The starting design is a 121-residue nanobody modelled against an OmpA family protein from Burkholderiaceae, possibly just one domain of it. All structures and binding changes here are a computer model's predictions, not observations.

Target: MVCLLTFAALAGCQTTPVHGLTAEQVAALKSEGFTQTDEGWEFGLSDKVLFDTDEFVIHDAARETVARIGRTLVKVGLNRVSVYGYTDSVGSDTYNEQLSAHRADAVADVLVEAGMQRAGIQTIGAGKRNPVADNSTPAGRAQNRRVAIVISTR

Starting nanobody: QVQLVESGGRLVQTGGSLRLSCAASGDTSSLAVMGWFRQAPGKEREFVAAINLKRGITYYADSVAGRFTISRDNAKNTVALQMNSLKPEDTAIYYCAASTDVEFHEDADYWGQGTQVTVSS

Modelled complex:
């Protein structure tokens, strides 16, 4: 078959996504629950879903979700990710950035255990930046306390 | 309920050292974080340092990092702030604070009455 004989040429004949991801990679991200953003693809979990009462001990169910994501990312060749920790708008910028960085690191550790290389994971303590809900209410603040796994397509 | 009592604030010279202590009493098993805020005259209360009571992780404001050390004694329910290389800018009322969750805010669940630290030039 001509397509098989030109496998290297077929790879060159594949429609490369404008954002640099293959159709297989996009399908894998969608299957794990990632949503598309202006900067790429994002998967987020609130802190209460991720962590037990100890801020850095990941709940068993959330740990399995993050580990499964890590295995999928490795399987489809997405070896570079960013992990952002976020807080609500209350309290010190310095405290919040440090707390959110520790939360991001905890998630990154699970991704490494699942097979990702640490060098491919950037962790960012984003603090109060990029709220997703109303910080004036307790429920909104709880939603803003989250960690996001981000695949940048720039 | 939890009560916090600070001690150790006083007048010190620039470059000097001082240790503050905060004793917690009452239902302390519910506490997740203890730490310190300070308020200089005419300024808003600002974060200084905190310690996570289960894991011992410490947090510091940039202005005090490397000079101040927060520590705890779980057997005594006491948190201490060792302040070294003190500057006049460190002059403030220092408040012990505690929270039942790890979101450590200026509206923390429990506050001490404060202890005055004055650093002279």

Numbering runs sequentially along each chain, with no antibody scheme. The nanobody sits against a target helix carrying Tyr95, Gln98, Leu99 and His102, and against the loops nearby. Its CDR2 spans that helix and the loop from Thr53 to Phe56, while CDR3 reaches toward the target's Asp88, Val90 and Arg145. Framework residues join in along the helix. Each round makes one change to the baseline, the best design so far.

## Round 1: Y59F

Problem: Predict how Y59F affects complex formation.

Solution: Complex formation is predicted to be favoured. In CDR2, Tyr59 hydrogen-bonds to the target's Glu55 and rests against Tyr95, Gln98, Leu99 and His102. Phenylalanine gives up the hydroxyl and its bond but keeps the packing, which suggests the ring is what matters and the hydroxyl costs more to bury than it repays. Y59F joins the baseline.

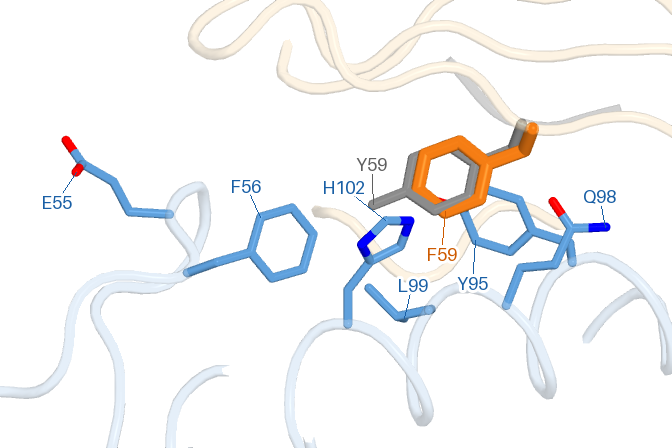
Y59F, with the old side chain in gray, the new in orange, and target residues including Glu55 and Tyr95 in blue. Each close-up shows one of several predicted models, with close polar atoms joined by dashes; only those that persist from model to model count as bonds in the text.

## Round 2: F59P

Problem: Might the F59P variant be expected to bind more poorly?

Solution: Yes, far poorer binding is expected. Phe59 lies against the target helix, but with proline the model cannot place the nanobody reliably. Proline removes the aromatic surface and may also distort the backbone. Phe59 stays.

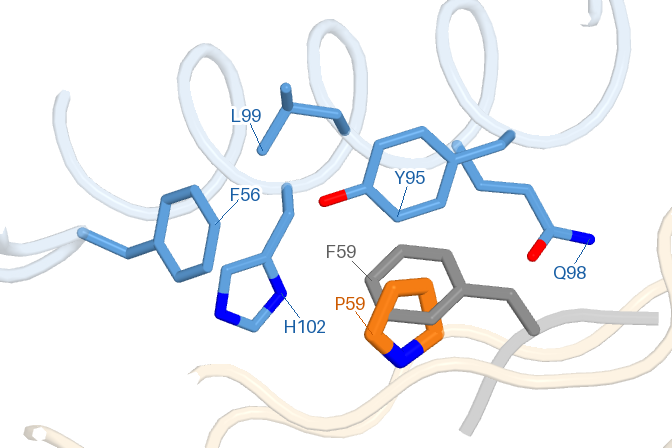
F59P beside the target's Tyr95, Gln98, Leu99 and His102.

## Round 3: F59I

Problem: Is predicted binding lower or higher after F59I?

Solution: Much lower. Again no trustworthy binding pose emerges. Isoleucine is hydrophobic, but its short, branched shape probably cannot cover the helix as a flat ring does. The baseline stands.

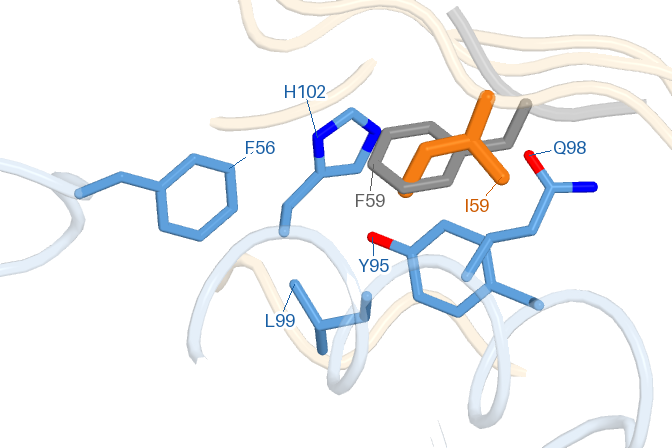
F59I with the target's Phe56, Tyr95 and Leu99.

## Round 4: E103R

Problem: Is the E103R variant expected to keep, gain or lose binding?

Solution: It is likely to keep it. CDR3's Glu103 touches the target's Arg145 but sits near the like-charged Asp88. Arginine forms a salt bridge with Asp88, only to face the positive Arg141 and Arg145. One repulsion seems to replace another, and Glu103 is retained.

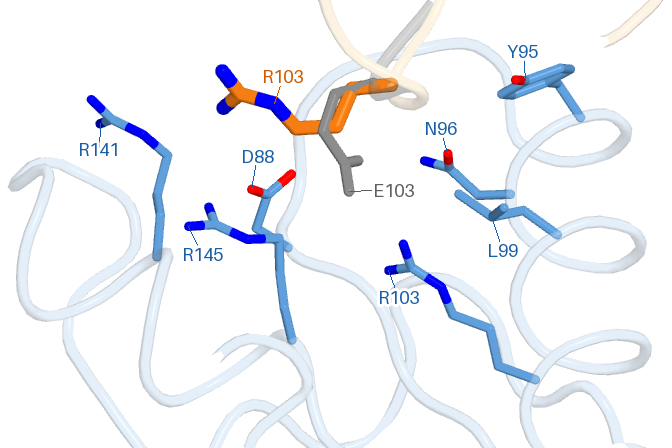
E103R among the target's Asp88, Arg141 and Arg145.

## Round 5: E103W

Problem: Does E103W weaken or strengthen binding?

Solution: It is predicted to weaken it. Where glutamate touched the target's Arg145, tryptophan also hydrogen-bonds to Asp47 and packs against Thr87, Asn96, Leu99, Ser100 and Arg103. Meanwhile, the nanobody's Val102 loses contact with target Leu99. The bulky ring may displace its neighbour, or fit poorly in such polar surroundings. It is dropped.

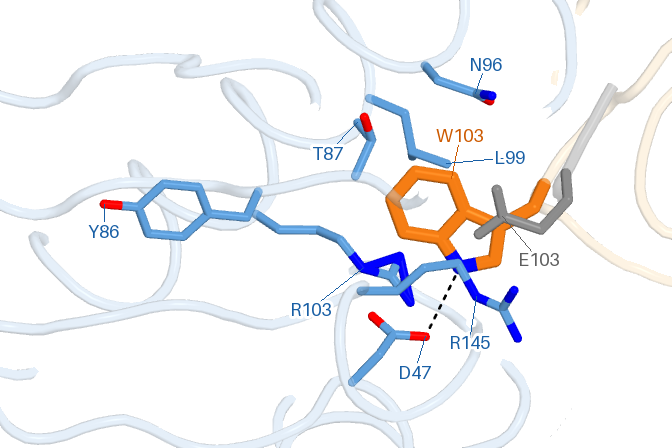
E103W with the target's Asp47, Leu99, Arg103 and Arg145.

## Round 6: V102E

Problem: V102E: keep or toss, binding-wise?

Solution: Toss; predicted binding worsens sharply. Val102 in CDR3 packs against the target's Leu99 and makes a backbone hydrogen bond to Tyr95. With glutamate, the model finds no convincing complex. A charge is probably unwelcome beside leucine, especially with the target's acidic Asp54 and Glu55 nearby.

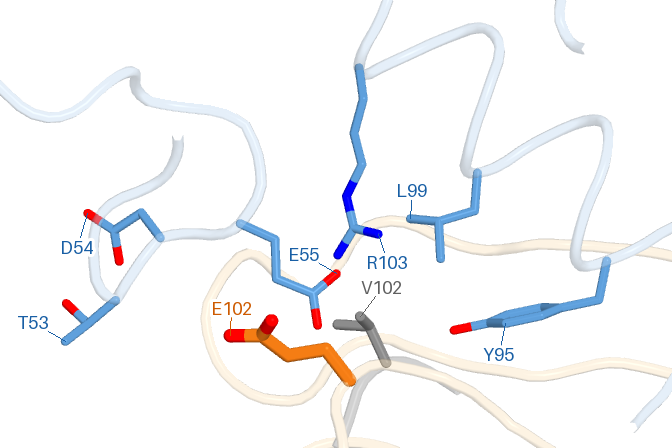
V102E near the target's Asp54, Glu55, Tyr95 and Leu99.

## Round 7: A32N

Problem: What does A32N do to complex formation?

Solution: It is predicted to leave it essentially unaffected. Ala32 in CDR1 has no consistent target contact here. Asparagine reaches the target's Asp54 and hydrogen-bonds to its backbone, but the nanobody's Lys54 loses its salt bridge to that same residue. The two effects plausibly cancel, and Ala32 stays.

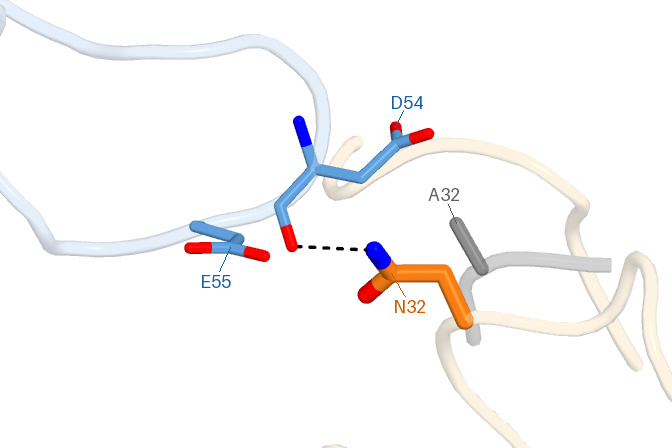
A32N next to the target's Asp54 and Glu55.

## Round 8: E106D

Problem: Should we expect the E106D variant to bind more poorly?

Solution: No; predicted binding is similar. CDR3's Glu106 only grazes the target's Gly91 and Ser92, and the shorter aspartate just brushes Gly91. Keeping the charge at the rim of the interface apparently alters little. The baseline is unchanged.

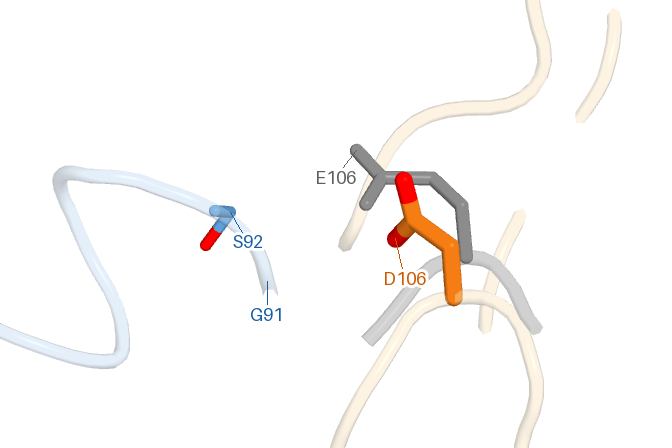
E106D beside the target's Gly91 and Ser92.

## Round 9: H105R

Problem: After H105R, is computed binding lower or higher?

Solution: Higher. His105 in CDR3 rests on the target's Val90 and Gly91. Arginine keeps the Val90 contact and adds a salt bridge to Asp88. That pairing appears to outweigh both the nearby positive charges of target Arg141 and Arg145 and the loss of the contact between the nanobody's Glu103 and Arg145. H105R is carried forward.

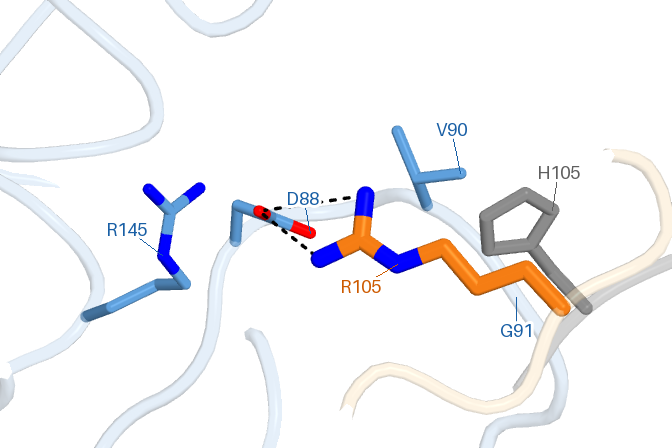
H105R with the target's Asp88, Val90, Gly91 and Arg145.

## Round 10: E103R

Problem: With Arg105 in place, will E103R keep, gain or lose binding?

Solution: It is predicted to lose a great deal. In this baseline, Glu103 forms a salt bridge with the target's Arg103, despite lying near Asp47 and Asp88. Arginine forfeits that bridge and sits against the target's Arg145, without the Asp88 pairing it found in round 4. The nanobody's Arg105 has probably claimed that partner, leaving the extra positive charge uncompensated. Glu103 stays.

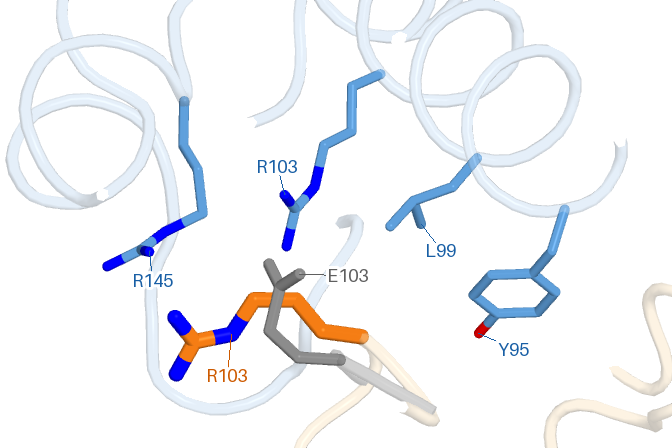
E103R near the target's Arg103 and Arg145.

## Round 11: F59L

Problem: Does F59L strengthen binding or weaken it?

Solution: It weakens it greatly, the model predicts. Phe59 now touches the target's Phe56 as well as the helix, whereas leucine yields no dependable pose. Together with isoleucine, this suggests that hydrophobicity cannot stand in for the ring. Phe59 is kept.

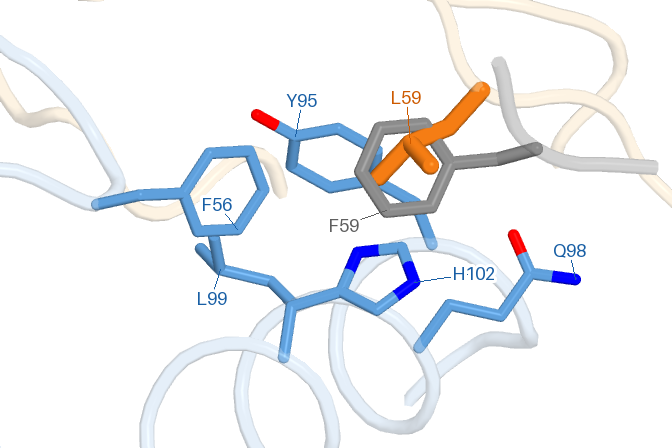
F59L with the target's Phe56, Tyr95, Leu99 and His102.

## Round 12: N52A

Problem: For binding, is N52A one to keep or toss?

Solution: Keep; predicted binding improves. CDR2's Asn52 began with a hydrogen bond to the target's Glu55, but by now only skims Asp54 and Phe56. Alanine itself hardly touches Phe56, yet the nanobody's Val102 gains packing against that ring. Trimming an underused polar group may let the surfaces settle closer. N52A enters the baseline.

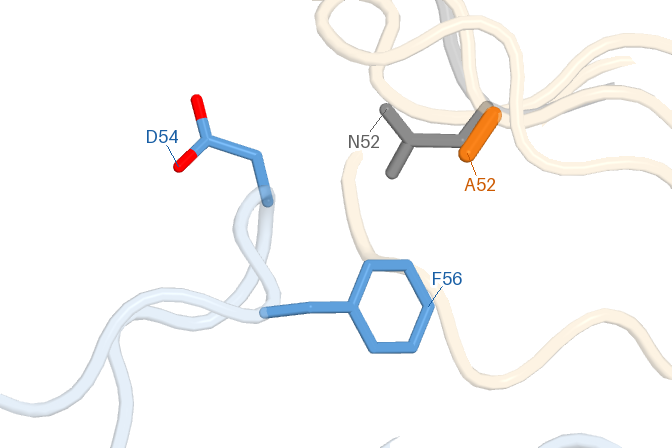
N52A beside the target's Asp54 and Phe56.

## Round 13: F59Y

Problem: Predict the effect of F59Y on complex formation.

Solution: Complex formation is predicted to be strongly disfavoured. Tyrosine keeps the helix contacts but does not recover its original bond to the target's Glu55. Both it and the nanobody's Val102 also lose contact with target Phe56. The hydroxyl likely disrupts this hydrophobic cluster, so Phe59 remains.

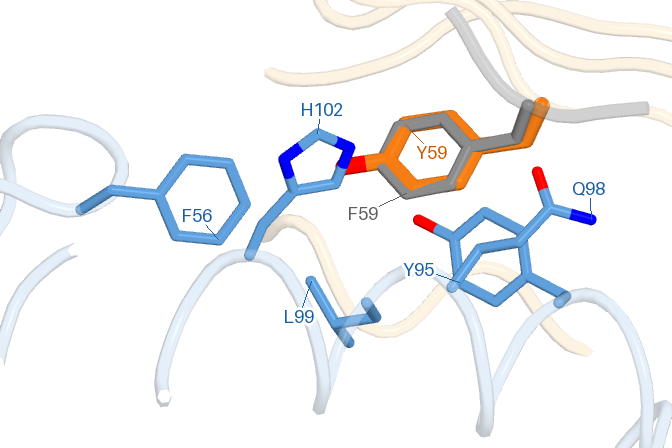
F59Y with the target's Phe56, Tyr95, Gln98, Leu99 and His102.

## Round 14: I57Q

Problem: Might I57Q be expected to make binding poorer?

Solution: Yes, poorer binding is expected. Ile57 in CDR2 packs against the target's Phe56 and His102, and so does glutamine. Elsewhere, the nanobody's Arg55 gains contact with target Val57, while its Asp62 leaves target Thr94. These shifts offer no clear explanation, though a polar amide may suit the two rings less well. Ile57 stays.

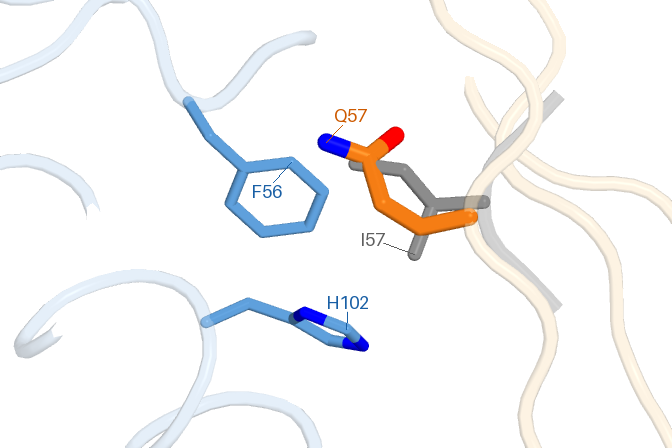
I57Q against the target's Phe56 and His102.

## Round 15: I57R

Problem: Does I57R leave predicted binding lower or higher?

Solution: Far lower. Arginine retains isoleucine's contacts with the target's Phe56 and His102 and even hydrogen-bonds to His102. However, the nanobody's Arg105 now lies near the like-charged target Arg141. As with glutamine, the likely cost is a polar group on a patch that prefers a hydrophobic one. The change is discarded.

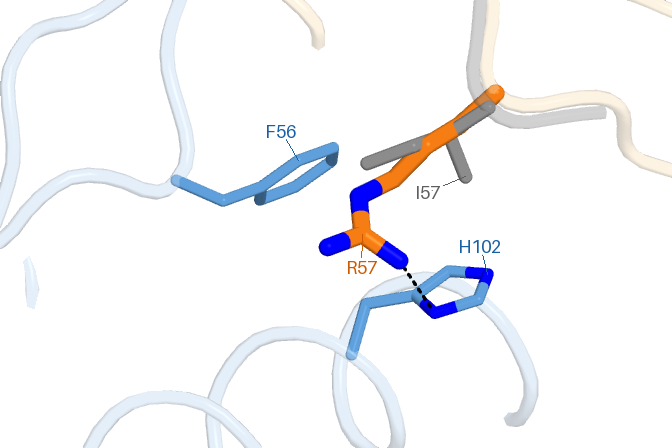
I57R against the target's Phe56 and His102.

## The resulting design

The best design is Y59F/H105R/N52A. It is predicted to bind far better than the start, although the modelled interface is only moderately certain.

Sequence: QVQLVESGGRLVQTGGSLRLSCAASGDTSSLAVMGWFRQAPGKEREFVAAIALKRGITFYADSVAGRFTISRDNAKNTVALQMNSLKPEDTAIYYCAASTDVEFREDADYWGQGTQVTVSS

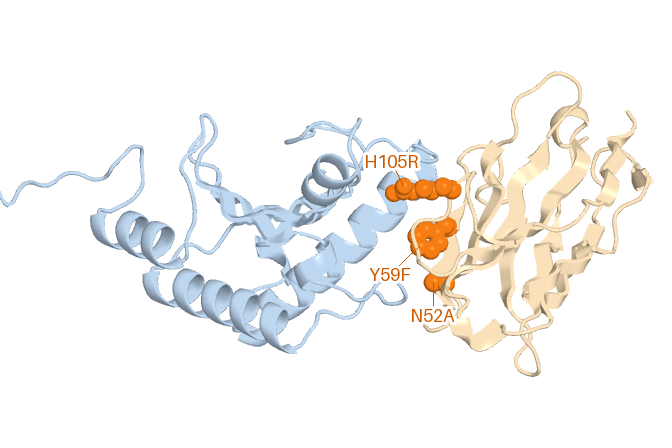
The whole final complex, with the target in pale blue, the nanobody in pale orange, and side chains that differ from the start as orange spheres.

## What this target wants

The predictions favour hydrophobic cover for the target's Phe56 and the helix face of Tyr95, Gln98, Leu99 and His102. On the nanobody, that means phenylalanine at 59, nonpolar side chains such as isoleucine at 57 and valine at 102, and a small residue at 52. Its Phe47 and Phe104 also pack against target Tyr95, though neither was varied.

Around this core, the model favours matched charges: the nanobody's Arg105 with target Asp88, Glu103 with target Arg103, and Lys54 with target Asp54. Positions 32 and 106 tolerate the modest changes tried, without benefit.

The predictions argue against proline, aliphatic side chains or a hydroxyl at 59, polar residues at 57, and a negative charge at 102. At 103, they disfavour tryptophan, and also arginine once Arg105 is present. Added contacts and hydrogen bonds are not enough on their own: each side chain has to suit its surroundings, including the binder's own neighbouring residues.